# Nanobody substitutions against an Emcibacter NTF2 family protein

The target was a nuclear transport factor 2 (NTF2) family protein from Emcibacter, possibly a single domain of it. All structures and outcomes below come from modelling: they are plausible predictions, untested by experiment.

Target sequence: MTIMTDKNLTETLVALEHRLLEAGATACAATFAELLHDDFVEIGKSGRRFVKSDFPEALSGPAPAVSLSDPELRPVTDTLALLLYTTTVTGRDGHIASQARRSSLWQLTDGRWQMIFHQGTPAGIT

Starting nanobody: QVQLVESGGGLVQVGGSLRLSCVVSGSIISKADMGWYRQAPGKRREMVADIGGDGSATYAGSVKGRFTISRDNAKKTSYLQMNNVKPEDTGVYYCRLEFFLEYWGQGTQVTVSS

Predicted complex (target, then binder):
């Protein structure tokens, strides 16, 4: 078993976050099924709650221009990690449409990292 | 592809009313959040109103009591009813959809004249 450094784990989880962002744009249900734990819960920026079964295969179209910045890993246990980061959505006009501080809780089960919790909070810019 | 198309903008007199509509193309979304944001020249885009899949709505303090958001899931449409408009309501109004990702319309201009 290879022990991952915090930097390597950060890069791994950030890559998984990017896969989820792209899957939402491409309606890739297989990616959601792979990367979301069955007990997954999200609290949206509106305060509303979503669960895994709420993520249908039915969003198709180009991804929004979303960037992920300032990732910070907080290991909780050998199999549970908190990832904090910022997302910035850029509108079609090239201006920032929204920004949010985000937290994701990732669990390692049978050699696979799966997201069990996600929350986004508006960051006070448009 | 998912596209959001706003309509209903234009010129309105102070104290008047307008109704904005946003139609979502594509298959979706009884559970998505839908909302309206606005941006005045030189200012940041700000939330005006938001409505969840359960019909719960929230409003910016500056529009509460004057604006009403609603949605028709069968038509994949959100509506913003703007009553008793004020000069500070002038700006570009953007439709927003959030379900894991955020989608934005191209905007519709509302101009409040005295």

Numbering is sequential along each chain and follows no antibody scheme.

The starting binder leaned heavily on CDR3. Its Phe99, Phe100 and Leu101 covered a largely hydrophobic target surface including Leu20, Leu21, Phe32 and Phe55, while its Glu102 paired with target Lys45. In CDR1 and CDR2, binder Lys31 formed a salt bridge with target Asp54, and binder Asp33, Asp50 and Ser56 gathered around target Arg48.

## 1. Ile29 to Leu, Lys31 to Arg

These two CDR1 substitutions were predicted to be neutral together. Binder residue 29 shifted its packing from target Leu59 to Pro56, and arginine kept the salt bridge to target Asp54. Both preserved the original side chain's chemical character, which may explain the tolerance. The starting design was kept.

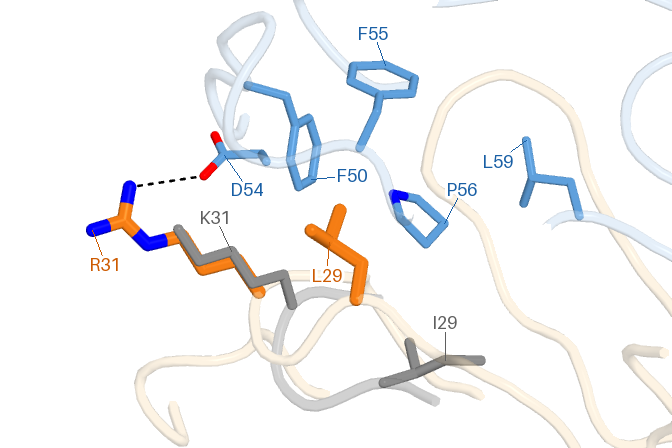
Ile29 to Leu and Lys31 to Arg near target Asp54, Pro56 and Leu59, with old side chains gray, new ones orange and target residues blue. These views use one predicted model apiece and draw its polar contacts as dashes; the text follows the consensus of the predictions, so the two can differ.

## 2. Lys31 to Arg, Gly52 to Pro

Combining Lys31 to Arg with Gly52 to Pro in CDR2 was predicted to be deleterious. The mutant could not be placed reliably on the target and was dropped. Binder Gly52 had only grazed target Arg48, but since Arg31 was tolerated earlier, suspicion fell on proline's rigid backbone.

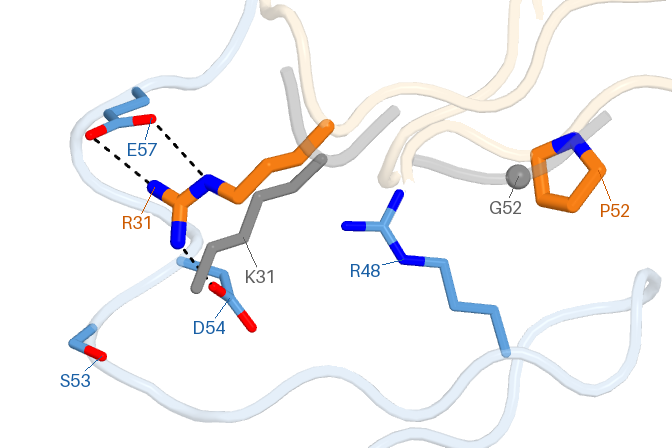
Lys31 to Arg and Gly52 to Pro, with target Arg48, Asp54 and Glu57.

## 3. Thr58 to Asn

Thr58 to Asn, in CDR2, was predicted to be beneficial. Threonine had made no lasting contact, whereas the longer polar asparagine just reached target Ser46 and Arg48. Elsewhere, binder Glu102 gained packing against target Lys45 and a salt bridge with target Arg102, so the benefit may have been partly indirect. This mutant became the best design so far.

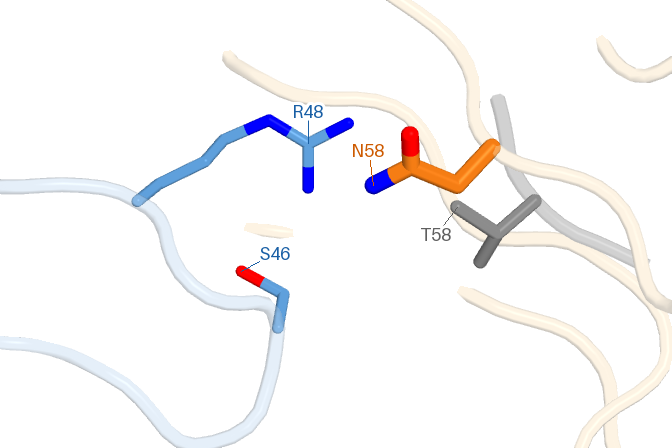
Thr58 to Asn beside target Ser46 and Arg48.

## 4. Asp50 to Val, Tyr103 to Gln

The prediction for this CDR2 and CDR3 pair was deleterious, and it was set aside. Valine could not replace binder Asp50's salt bridge with target Arg48. Binder Tyr103 had packed against target Pro64 and hydrogen-bonded to the target's Gly24 backbone, both of which glutamine only brushed. Either loss could have been responsible.

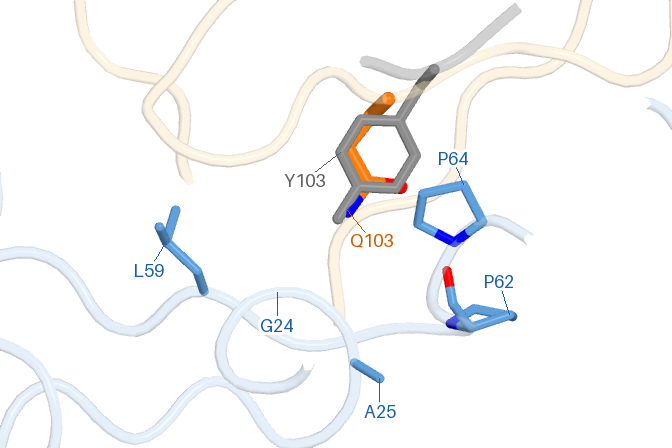
Tyr103 to Gln near target Gly24, Pro62 and Pro64.

## 5. Leu101 to Asp

Placing aspartate at this CDR3 position was predicted to be neutral. Binder Leu101 had lain against target Leu21, Gly24, Ala25 and Pro64, and aspartate retained only the Leu21 contact. Evidently a large hydrophobic side chain was not essential here. The best design so far kept its leucine.

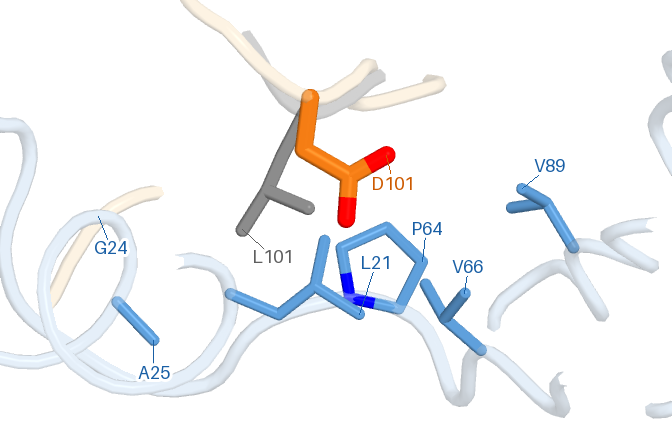
Leu101 to Asp among target Leu21, Gly24, Ala25 and Pro64.

## 6. Leu97 to Phe, Phe100 to Glu

Together, these CDR3 substitutions were predicted to be deleterious. The binder's new Phe97 reached target Leu59, where leucine had had no stable contact. Glu100, however, gave up the ring's packing against target Leu20 and Phe32 and brought a negative charge close to target Glu42. That mismatch was the likelier cause, though it was not isolated. Neither substitution was kept.

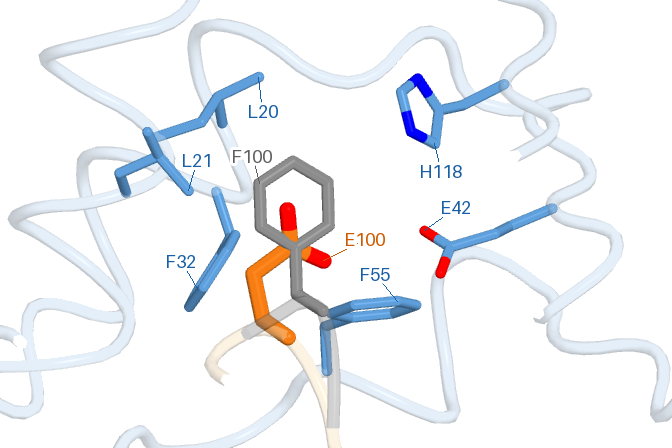
Phe100 to Glu near target Leu20, Phe32, Glu42 and Phe55.

## 7. Phe99 to Lys

Lysine at CDR3 position 99 was predicted to be deleterious and was discarded. It formed a salt bridge with target Glu57 but abandoned phenylalanine's packing against target Asp54 and Phe55. The new ion pair probably could not compensate for the lost nonpolar contact.

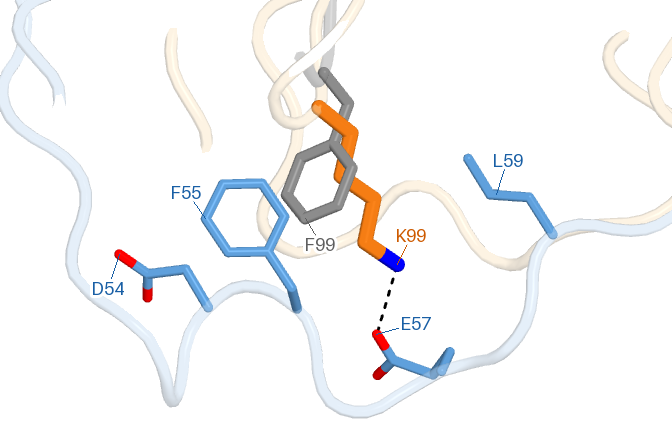
Phe99 to Lys with target Asp54, Phe55 and Glu57.

## 8. Gly52 to Asp, Phe99 to Leu

This double mutant was predicted to be strongly deleterious and was rejected. No dependable binding arrangement emerged, so no new contacts could be read. Leucine kept binder position 99 hydrophobic, making the loss of the CDR2 glycine near target Arg48 a plausible, unproven cause.

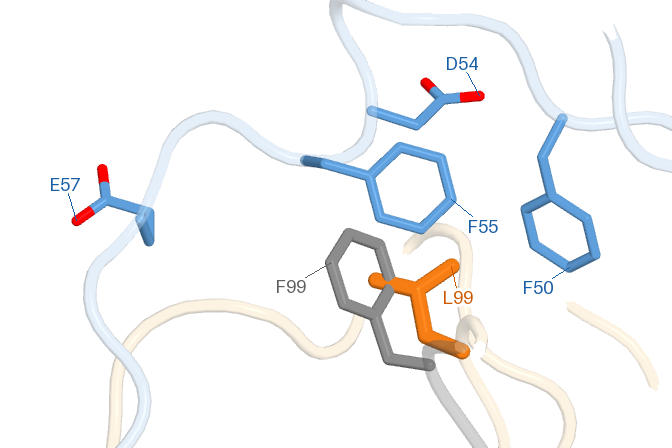
Phe99 to Leu near target Phe50, Asp54 and Phe55.

## 9. Ile29 to Lys, Gly52 to Asp

A strongly deleterious effect was predicted for Ile29 to Lys with Gly52 to Asp. The original binder residues had only lightly touched target Asp54 and Arg48, respectively. Although each new charge was opposite to that neighbor's, the model found no convincing placement. Asp52 was common to this mutant and the previous one, again implicating position 52. The pair was dropped.

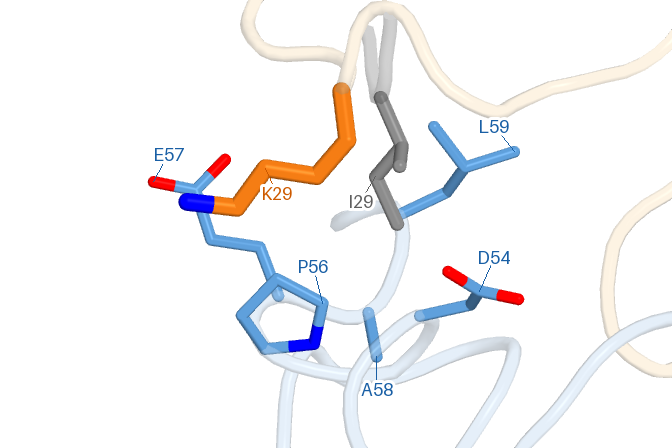
Ile29 to Lys, laid onto the earlier design's pose, near target Asp54, Glu57 and Leu59.

## 10. Gly52 to Pro

On its own, Gly52 to Pro was predicted to be strongly deleterious. Proline made no persistent contact, and binder Asp50 and Ser56 lost their bonds to target Arg48, which instead engaged the binder's own Asp54 and Lys31 backbone. Glycine's small size or backbone freedom probably let CDR2 fit around this arginine, consistent with the aspartate mutants too. Gly52 stayed.

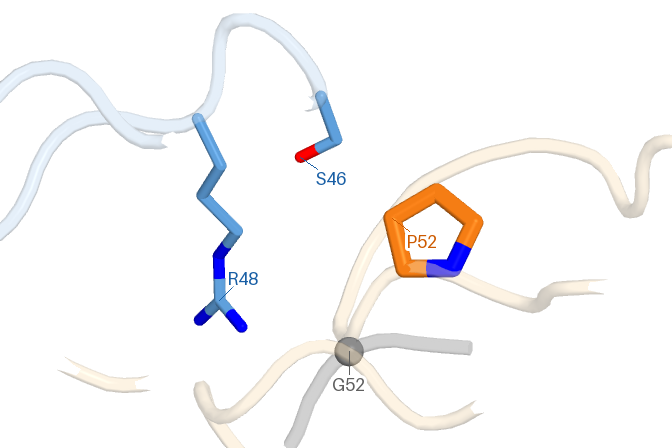
Gly52 to Pro beside target Ser46 and Arg48.

## 11. Glu102 to Gln

Removing this CDR3 charge was predicted to be deleterious. Binder Glu102 had formed salt bridges with target Lys45 and Arg102 and a hydrogen bond with target Ser98, whereas glutamine made only glancing contacts. Because the two side chains are similar in shape, the charge itself seemed to matter. Glutamate was retained.

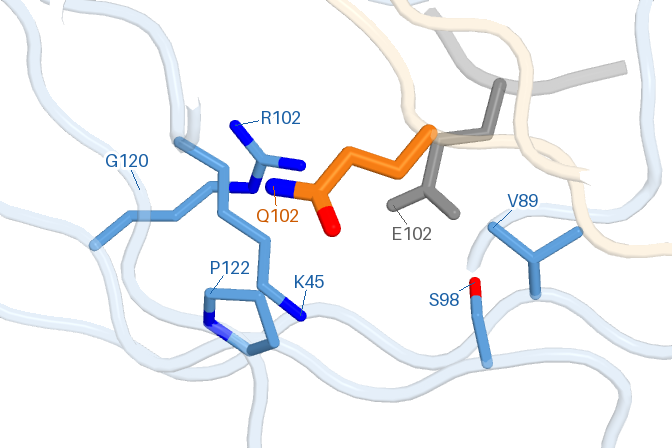
Glu102 to Gln among target Lys45, Ser98 and Arg102.

## 12. Asp33 to Phe, Asp50 to Ile

Exchanging both aspartates for hydrophobic residues was predicted to be strongly deleterious, and the mutant was discarded. Both had formed salt bridges with target Arg48, and binder Asp33 had also hydrogen-bonded to target Ser46. The modelled complex became unreliable, probably because the arginine had lost both acidic partners.

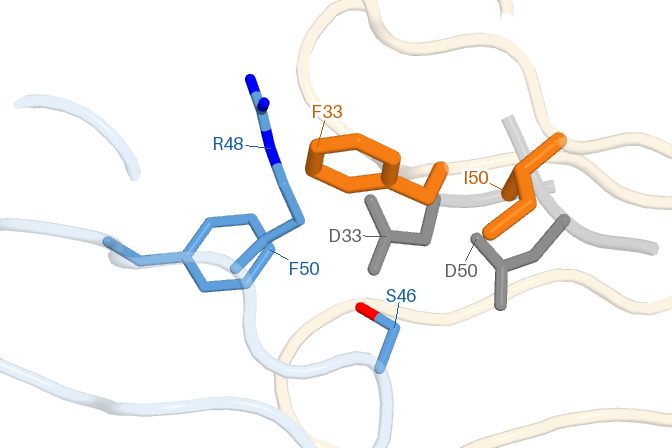
Asp33 to Phe and Asp50 to Ile near target Ser46, Arg48 and Phe50.

## 13. Phe99 to Ile, Leu101 to Asp

This CDR3 combination was predicted to be beneficial and became the best design so far. Binder Ile99 kept the packing against target Phe55, though not Asp54. Binder Asp101 touched target Leu21 and Pro64 and now hydrogen-bonded to the target's Ala25 backbone. Since Asp101 alone had been neutral, the gain likely required the compact, hydrophobic isoleucine, by itself or in concert with aspartate.

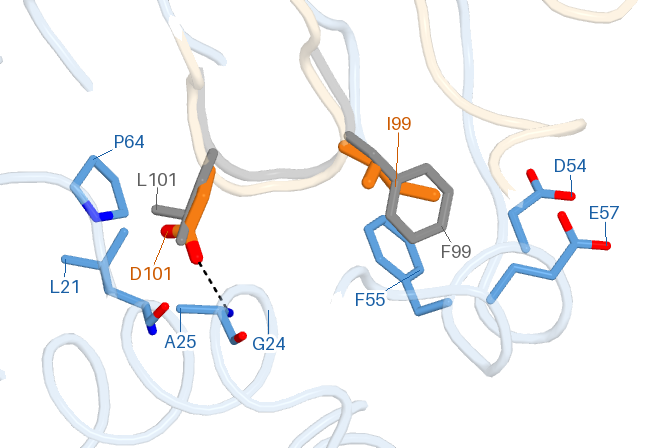
Phe99 to Ile and Leu101 to Asp, with target Leu21, Ala25, Phe55 and Pro64.

## 14. Ile29 to Val, Asp50 to Pro

These substitutions were predicted to be strongly deleterious as a pair, and neither was carried forward. The mutant had no trustworthy position on the target. Valine merely shortened a binder side chain that had rested on target Leu59. Proline removed the partner of target Arg48 at binder position 50 and constrained the backbone, making it the stronger suspect.

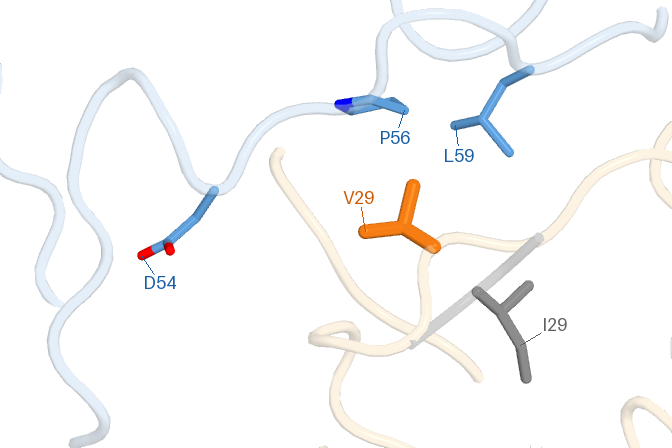
Ile29 to Val near target Asp54, Pro56 and Leu59.

## 15. Lys31 to Asp

Reversing this CDR1 charge was predicted to be strongly deleterious. Binder Lys31 had formed a salt bridge with target Asp54 and a backbone hydrogen bond with target Glu57. Aspartate lost both yet remained against Asp54, probably turning attraction into repulsion. Lysine was kept.

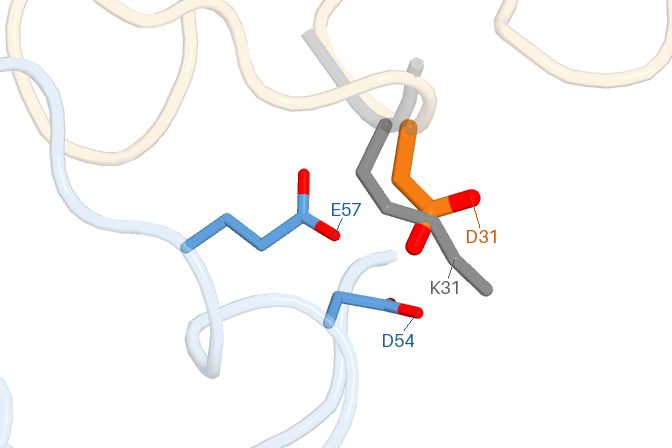
Lys31 to Asp facing target Asp54 and Glu57.

## 16. Phe100 to His

For histidine at CDR3 position 100, the prediction was beneficial. It preserved phenylalanine's packing against target Leu20, Phe32, Phe55 and Met115, added contact with target His118, and hydrogen-bonded to target Glu42 through both side chain and backbone. A polar ring appeared to suit a hydrophobic pocket that also held an acid. This mutant took over as the best design so far.

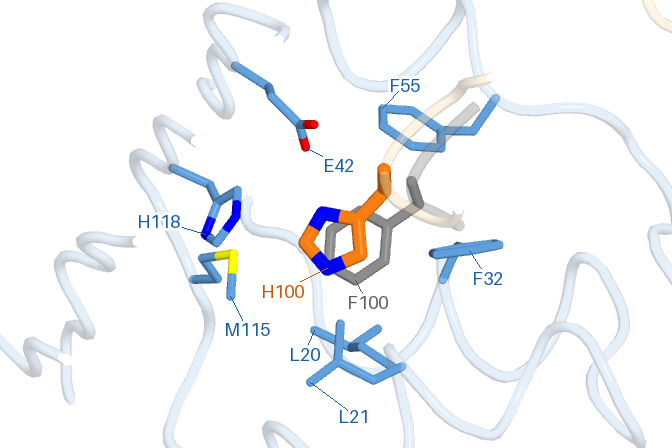
Phe100 to His among target Leu20, Phe32, Glu42, Phe55, Met115 and His118.

## 17. Ser56 to Arg, Arg96 to Gln

Jointly, these CDR2 and CDR3 substitutions were predicted to be beneficial, giving a new best design so far. Binder Arg56 kept the backbone hydrogen bond to target Arg48 but lost serine's side-chain bond. Binder Arg96 had sat close to the likewise positive target Lys45, while glutamine made no consistent contact. Relief of that repulsion was a plausible explanation, although neither substitution was tried separately.

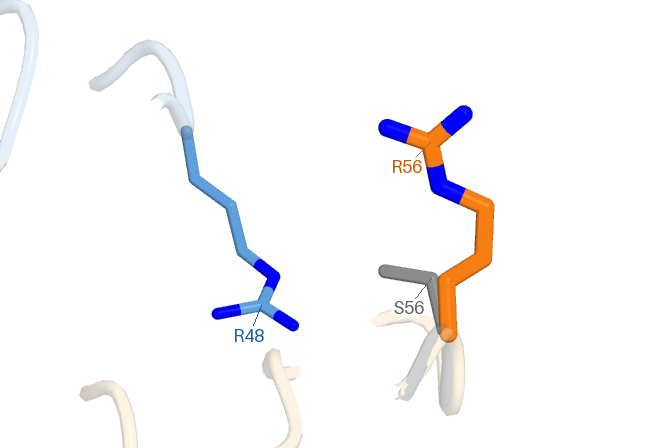
Ser56 to Arg beside target Arg48.

## 18. Lys31 to Gly

Lys31 to Gly was predicted to be deleterious and was not adopted. The binder lost its packing and salt bridge with target Asp54, leaving only a faint contact with target Phe50. The penalty was smaller than with aspartate, as expected if glycine removed an attraction without adding repulsion.

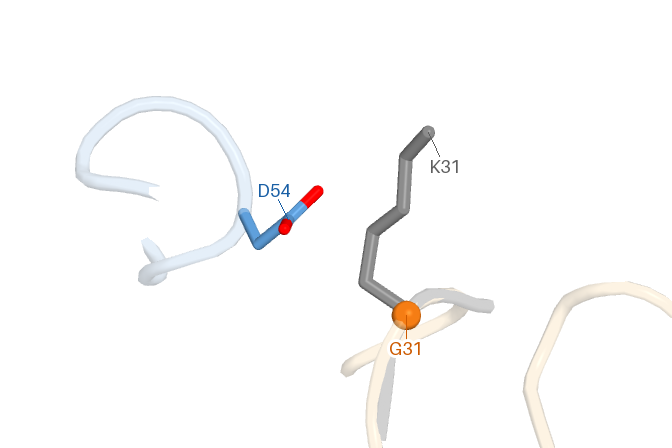
Lys31 to Gly next to target Asp54.

## 19. His100 to Tyr

Tyrosine at binder position 100 was predicted to be deleterious, so histidine stayed. The larger ring kept most of the packing but hydrogen-bonded to target Glu17 in place of Glu42, and neighboring binder Ile99 lost contact with target Phe50 and Asp54. Histidine's size and reach toward Glu42 apparently fitted the pocket better.

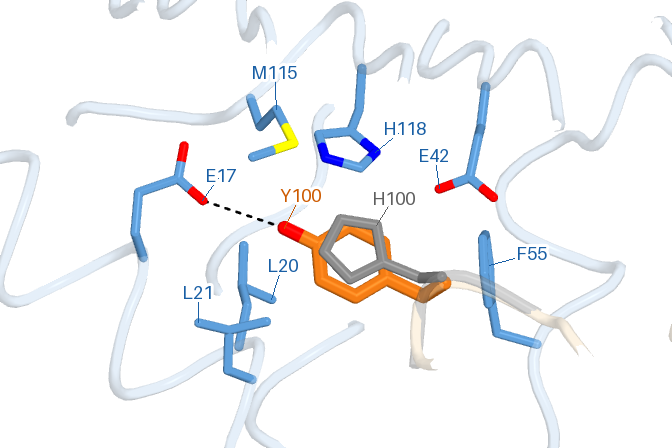
His100 to Tyr among target Glu17, Leu20, Glu42, Phe55 and His118.

## The final design and what the target favors

The best design overall was mutant 17, predicted to be far better than the start, with a confidently modelled interface. It carried Ser56 to Arg, Thr58 to Asn, Arg96 to Gln, Phe99 to Ile, Phe100 to His and Leu101 to Asp.

Final nanobody: QVQLVESGGGLVQVGGSLRLSCVVSGSIISKADMGWYRQAPGKRREMVADIGGDGRANYAGSVKGRFTISRDNAKKTSYLQMNNVKPEDTGVYYCQLEIHDEYWGQGTQVTVSS

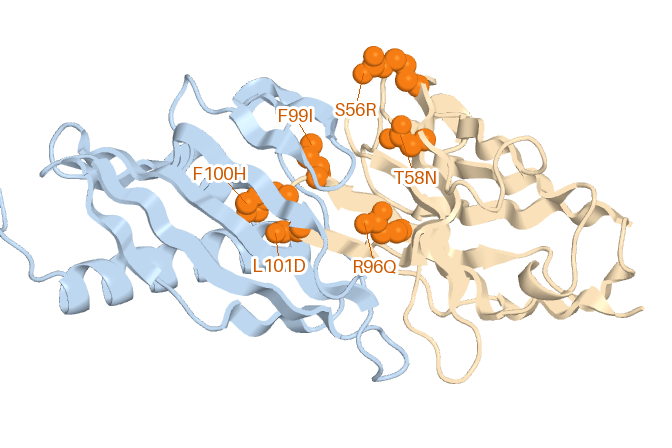
The final complex, with the target pale blue, the binder pale orange and side chains that differ from the start as orange spheres.

In CDR3, the predictions favored histidine at binder position 100, filling the target's Leu20, Phe32 and Phe55 pocket while bonding to its Glu42. Beside it they favored a hydrophobic residue at 99, with isoleucine best when paired with Asp101.

Around that core they favored complementary charges: a positive binder residue 31 for target Asp54, binder Glu102 for target Lys45 and Arg102, and binder Asp33 and Asp50 for target Arg48, although those aspartates were only replaced alongside other substitutions. Binder Asn58, hydrogen-bonded to the target's Ser46 backbone in the final model, was also preferred, as was the pairing of Arg56 with uncharged Gln96.

The predictions argued against replacing binder Gly52, putting lysine at 99 or tyrosine at 100, removing the charges that form these salt bridges, and placing acidic side chains next to target Asp54 or Glu42.